The target is NADH:ubiquinone oxidoreductase from Pseudomonadaceae, possibly a single domain of it.

Target sequence: MRTIRYALILVPFFLLANNPAFAGACLIESDDDQLPIRLCQQNMTIPDNLFHDSFCQPQIPERSFSITEVESCPAGAYGVCVGARTEGVGYQQSIYYYSDADDAKYLQVYCEDVSDGEWQVPAQ

Starting binder sequence: EEEEEEEEELVKELIELQKDLAEAVADVLSSGGKEDHIDEVEKKAKELYDFAFKVLKKHPSLSNFAMDLILMAYFLLEYIKEKFEEEEEEEEQ

A model of the two together, with the target as the first chain:
Amino acid sequence: MRTIRYALILVPFFLLANNPAFAGACLIESDDDQLPIRLCQQNMTIPDNLFHDSFCQPQIPERSFSITEVESCPAGAYGVCVGARTEGVGYQQSIYYYSDADDAKYLQVYCEDVSDGEWQVPAQ
Amino acid sequence: EEEEEEEEELVKELIELQKDLAEAVADVLSSGGKEDHIDEVEKKAKELYDFAFKVLKKHPSLSNFAMDLILMAYFLLEYIKEKFEEEEEEEEQ
């Protein structure tokens, strides 16, 4: 009896599939303790080069920010604007907010009323 | 409180500047990239960026909102430059 069959390798999903040449999102964090910025822009429909050149490399004069390119935005957001449209051009992204600023009410209104996105509060 | 009323006025002005930028972008797109319309996008993007950056630094309670609009101003300007600067390069070639 010598029948050997490769059953298969069912490769489970890897949670850490990092593709450095592929950036799906930009995590933006302030280096200044007085400036509570931690947000992430998850690309949905924006051409990759434009997304990289605009959101992942903003020209901010004081350079008080750390910008990290990631495949997808990390967990822990207290609010997300899903499918926010760029007015005038129709491209979409989702914006994740991690800093506990008092502006969530303005973010929700802008998300739903201007960007045609859906405001969501993720389970933590 | 008086702080909350100031925040609402700042938010209103930020939204008005964003609408002005979006209108300038629409003018570029409808005209097929006329230079004076592209110049208006550059002007409106700078106006929004400058004001949003001041809000970001002075009003931590609006910091996420202000940052969103800073990034929007950069995106729209880069979008217009890529759409019409690449078109010009192809014509010259």

Every structure and every effect on binding described here comes from a computer prediction, not from a measurement.

The first variant is Q18L+E78R. In the starting binder, which is the current lead, Q18 on helix 1 hydrogen-bonds to the target's E87, and E78 on helix 3 only grazes the target's L50 and S54. The variant scores far below the lead. L18 settles against the target's Y110 and V114 and R78 hydrogen-bonds to its S54, but the binder shifts, and the start of helix 1 loses contact with the target's K105 and Y106. That displacement may outweigh the new contacts.

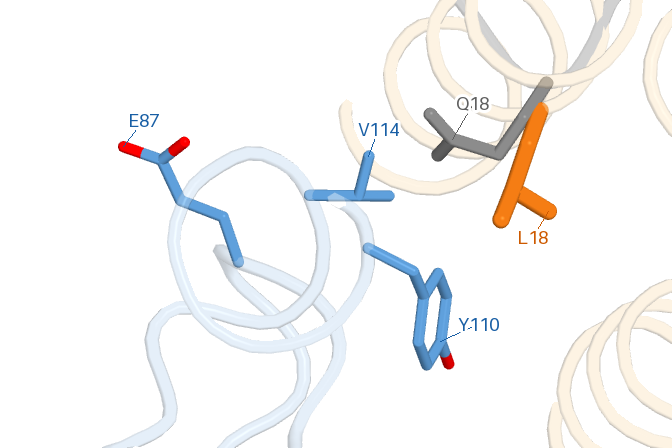
Q18L beside the target's E87, Y110 and V114, with the old side chain gray, the new one orange and target residues blue. Only one of the repeated predictions is pictured each time, with dashes for its possible hydrogen bonds; the text follows the consensus of the predictions, so the two can differ.

In E8D+E82L, the binder's E8 starts out against the target's Y106, while E82 hydrogen-bonds to the target's N49 and sits near its like-charged D53. The modelled interaction is essentially unchanged. D8 adds hydrogen bonding to Y106, and L82 makes little contact. Losing a hydrogen bond at 82 may be offset by removing the repulsion.

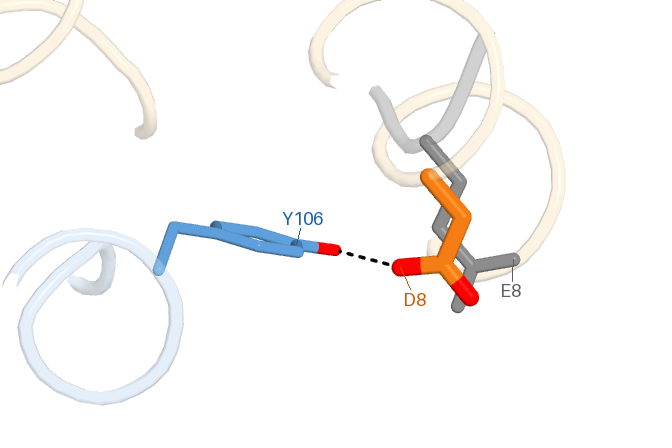
E8D with the target's Y106.

V11L+L56F enlarges two hydrophobic residues: V11, resting on the target's Y106, and L56 on helix 2, touching the target's L35, I37 and F65. The modelled interaction gets weaker. L11 keeps its partner, and F56 trades the target's F65 for R63. Nearby binder residues lose packing, so the extra bulk may fit poorly at either site.

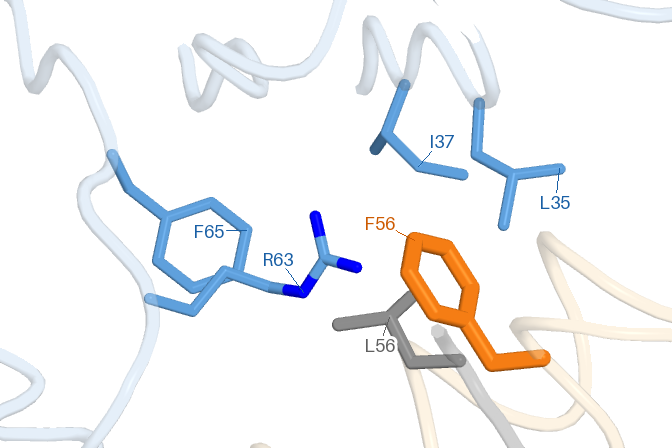
L56F among the target's L35, I37, R63 and F65.

E8K+E82K reverses the charges beside the target's Y106 and its N49 and D53. This scores level with the lead. K8 hardly reaches Y106, while K82 forms a salt bridge with D53. An exposed ion pair competes with water, which could explain why no net benefit appears.

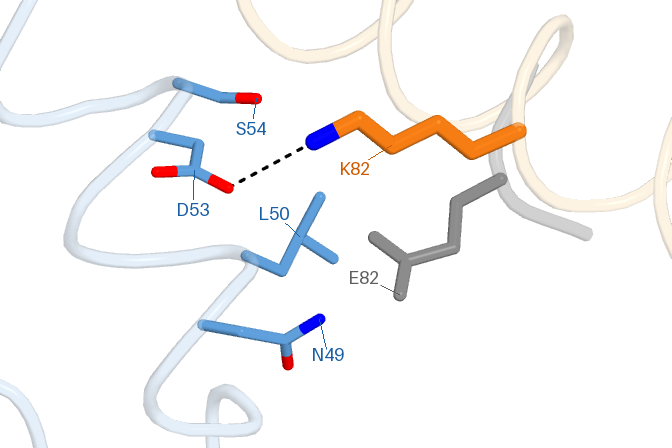
E82K near the target's N49, L50, D53 and S54.

Next is S63L+Y74K, both on helix 3. S63 touches the target's P36 and I37; Y74 lies against the target's P58 and Q59 and hydrogen-bonds to the Q59 backbone. The prediction barely moves. L63 additionally reaches the target's A101 and D103, while K74 keeps only P58. Gain and loss may cancel, or neither may matter much.

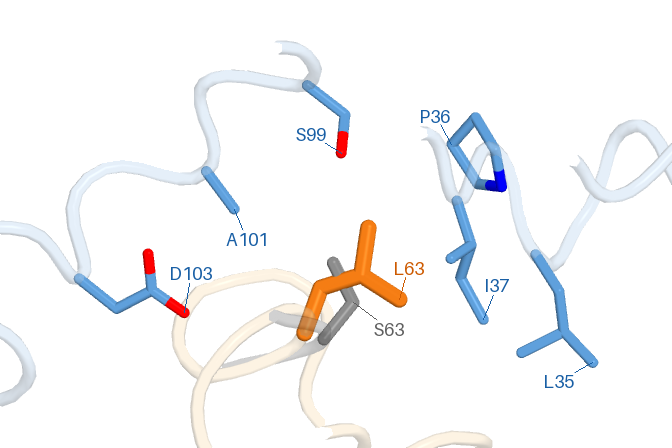
S63L with the target's P36, I37, A101 and D103.

M67V+L71E alters the middle of helix 3, where M67 contacts the target's I37, L39 and F65, and L71 its I28, F55 and P58. The variant scores about even with the lead. V67 retains only I37, and E71 hydrogen-bonds to the target's Q41 while staying against F55 and P58. That bond may compensate for the reduced hydrophobic packing.

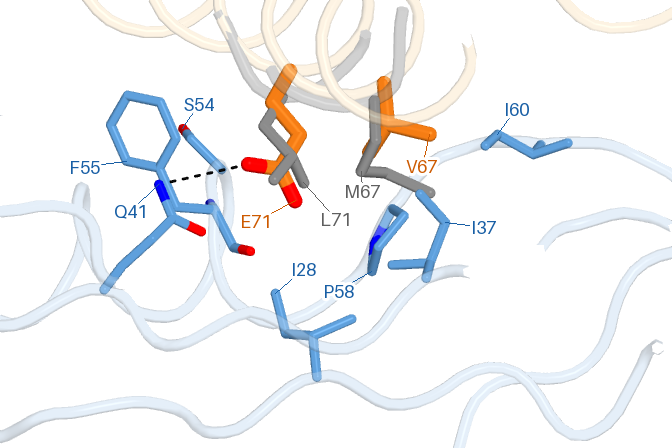
L71E and M67V with the target's I28, I37, Q41, F55 and P58.

I15M+E82R changes I15, which leans on the target's Y110, and again E82, beside its N49 and D53. The modelled interaction holds steady. M15 still meets Y110, and R82 only brushes the target's D53 and S54. With leucine, lysine and arginine all tolerated, position 82 seems to contribute little.

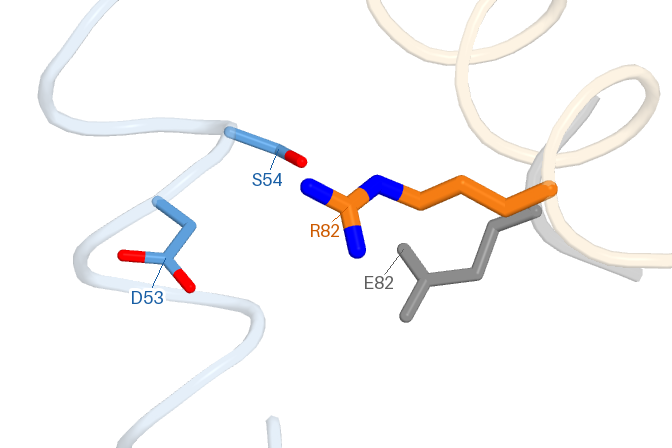
E82R near the target's D53 and S54, with the old binder overlaid on the new pose.

In N64F+Y74N, the outgoing N64 hydrogen-bonds to the target's Y78, S99 and D103 and touches its Y97 and L107; Y74 lies along the target's P58 and Q59. The modelled interaction becomes much weaker. F64 contacts the target's I37, S99 and L107 and keeps a backbone bond to D103, but its ring cannot replace the side-chain hydrogen bonds. Since N74 preserves the Q59 bond and lysine was tolerated there, a bulky ring in the polar site at 64 is the likelier cause.

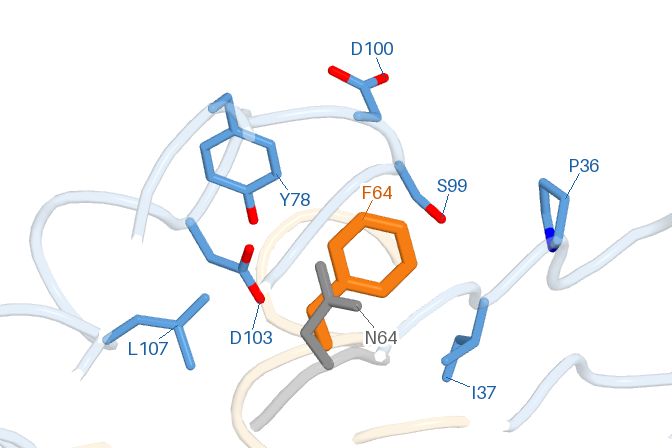
N64F among the target's I37, Y78, S99, D103 and L107.

E8Y+S63F puts aromatic rings in place of E8, on the target's Y106, and S63, on its P36 and I37. It scores far below the lead. The binder can no longer be placed reliably, so contacts offer no explanation. Position 63 accepted leucine and may lack room for a rigid ring, but Y8 could also be responsible.

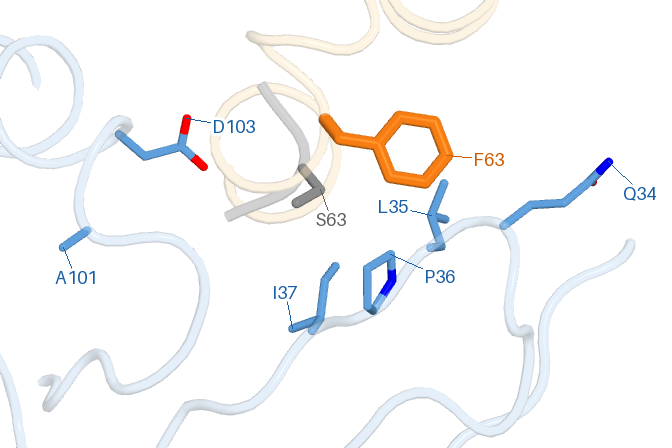
S63F near the target's P36, I37, A101 and D103.

E4W+F65W replaces E4, salt-bridged to the target's K105, and the binder's F65, which touches the target's L107 and Y110 and bonds to D103 through its backbone. Here the modelled interaction weakens sharply. The binding arrangement is again uncertain. Tryptophan may be too large at 65, though the two swaps cannot be separated.

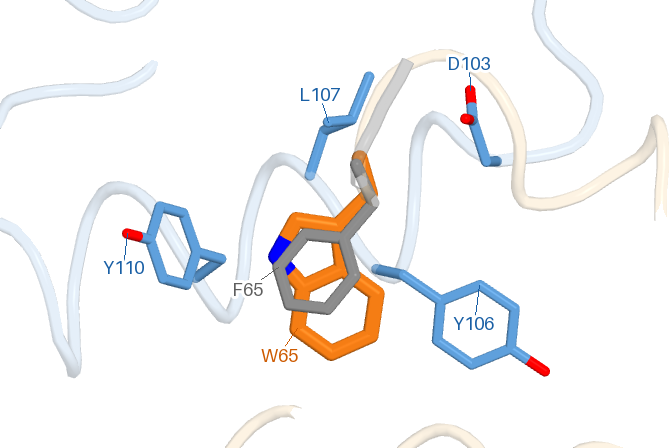
The binder's F65W with the target's D103, Y106, L107 and Y110.

With P60H+D68F, the residues replaced are P60, against the target's P36, and D68, hydrogen-bonded to its Y97. The result scores below the lead. H60 finds no stable partner, and F68 rests on the target's I95 and Y110. Helix 2 also loses packing on the target's I37 and I60, so the new hydrophobic contact probably fails to repay what is lost.

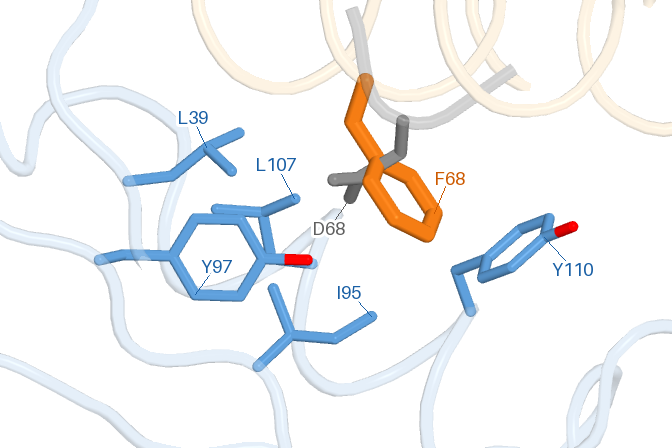
D68F with the target's I95, Y97 and Y110.

V11W+F53L enlarges V11, on the target's Y106, and shrinks F53, on its I60 and E62. The modelled interaction weakens. W11 reaches the target's Y106 and V109, but L53 merely skims its R63. The lost ring at 53 is a plausible cost, and both variants with a larger residue at 11 have also fallen short.

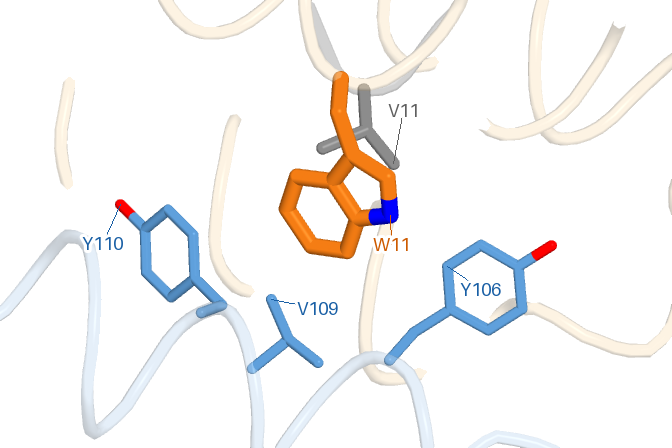
V11W with the target's Y106, V109 and Y110, the old binder superimposed on the new pose.

L62M+L76F changes L62, which touches the target's Y106, and L76, which touches its T86 and V89. This one scores below the lead. M62 leaves Y106 and scarcely contacts the target's D103, while F76 keeps only T86. Leucine's branched shape may suit one or both sites better.

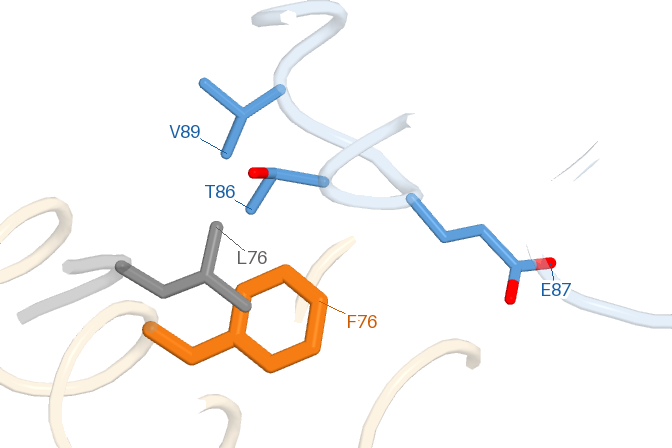
L76F beside the target's T86, E87 and V89.

Q18L+E78Q revisits Q18, hydrogen-bonded to the target's E87, and E78, at the fringe of its L50 and S54. The variant scores above the starting binder and becomes the current lead, so both swaps carry forward. L18 lies on the target's Y110, and Q78 on its S54 and F55. This differs from the first variant only at 78, so glutamine there is predicted to be much better than arginine, perhaps because it is shorter and neutral. How much L18 adds alone is unknown.

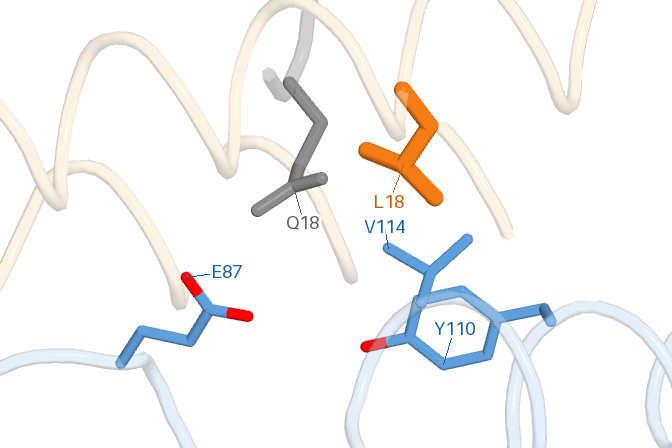
Q18L with the target's E87, Y110 and V114.

F65I+Y74D is built on that new lead. There the binder's F65 contacts the target's D103, Y106 and L107, and Y74 spreads over the target's S54, F55 and Q57 to I60, hydrogen-bonding to the backbone. The modelled interaction gets stronger, and this becomes the current lead, with both swaps retained. I65 keeps the same partners, while D74 touches the target's P58 and bonds to the Q59 backbone. The binder's I15 now reaches the target's Y106, and L71 its I60. Smaller side chains may let the helices seat more closely, though neither swap is tested alone.

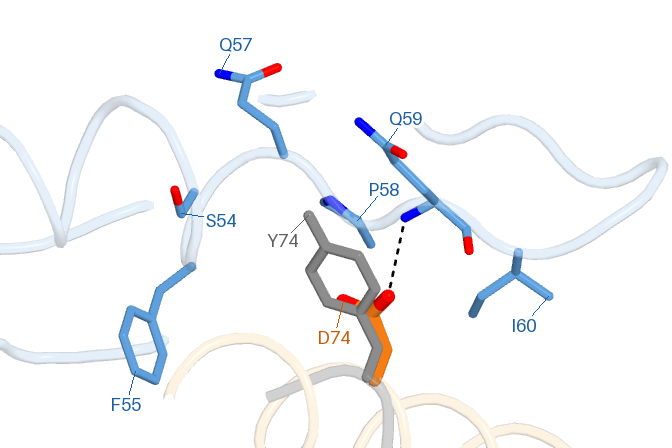
Y74D along the target's S54, F55, Q57, P58, Q59 and I60.

In L71F+M72E, the lead's L71 sits among the target's L39, P58, I60 and F65, and M72 against its I95, Y97 and Y110. The variant scores below the lead. The binder shifts, and F71 exchanges the target's L39 for I28. E72 leaves I95 and Y97, hydrogen-bonding to Y110 and the backbone of the target's E87, close to that residue's negative charge. Lost packing and repulsion are likely costs.

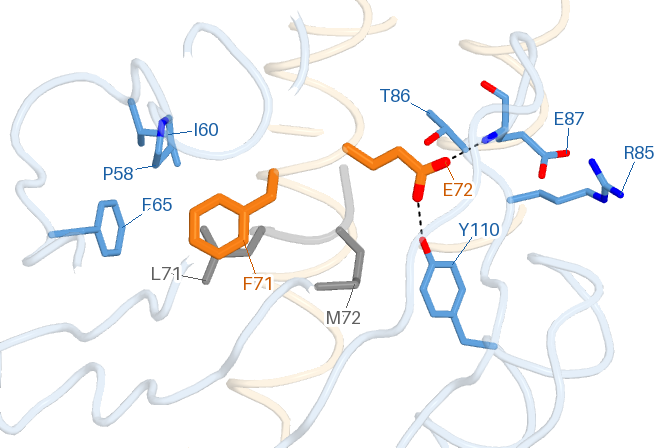
L71F and M72E with the target's P58, I60, F65, E87 and Y110.

E8A+M72E removes the same methionine from the target's I95, Y97 and Y110, and trims E8, which rests on its Y106. Again the modelled interaction gets weaker. A8 has little contact, E72 once more approaches the target's E87, and the binder shifts, pulling I15 off the target's Y106 and V109. The recurring pattern points to M72E, although it never appears alone.

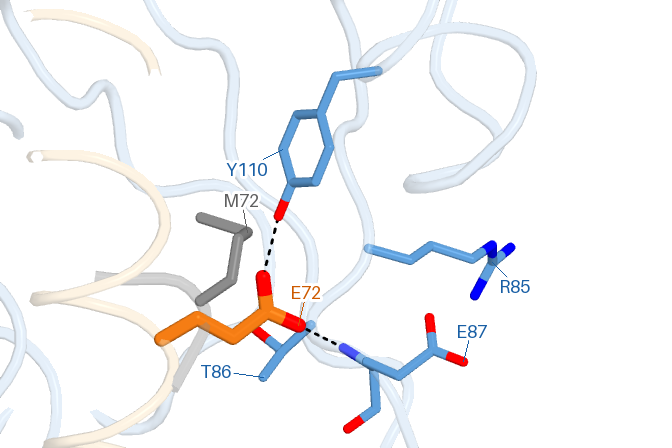
M72E near the target's R85, T86, E87 and Y110, with the old binder overlaid on the new pose.

The best design overall is Q18L+F65I+Y74D+E78Q. It scores far above the starting binder, with a confidently predicted interface.

Final binder sequence: EEEEEEEEELVKELIELLKDLAEAVADVLSSGGKEDHIDEVEKKAKELYDFAFKVLKKHPSLSNIAMDLILMADFLLQYIKEKFEEEEEEEEQ

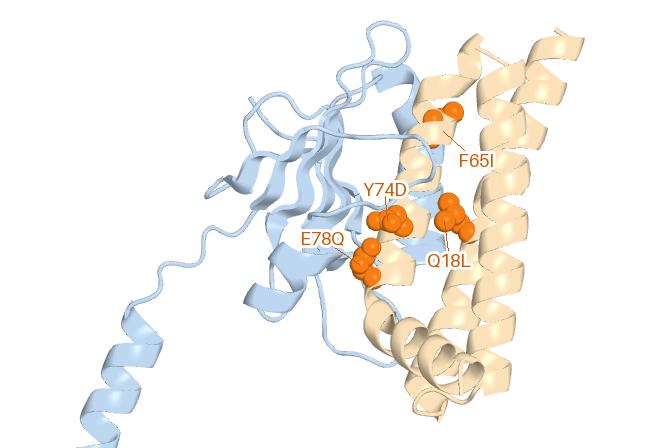
The final complex, with the target pale blue, the binder pale orange and the side chains that differ from the start as orange spheres.

The predictions favor a binder whose helix 3 carries a hydrophobic core. M67, L71, M72 and F75 cover the target's L39, I60, I95, Y97 and their neighbors, and Y79 meets its F55, V89 and Y91. Medium-sized aliphatic residues at binder positions 11, 15, 18, 65 and 69 suit the target helix bearing Y106 and Y110, while F53 rests on the target's I60. Around this core, the favored residues are a compact polar one at 64, a short hydrogen-bonding one at 74 for the target's Q59 backbone, and neutral glutamine at 78. Position 82 appears permissive.

The clearest things to avoid are arginine at 78 and glutamate at 72. On evidence from paired swaps only, the predictions also disfavor larger residues at 11, phenylalanine at 63, 64 or 68, and tryptophan at 65. A side chain that fits without displacing its neighbors seems to serve this target better than one that simply adds bulk.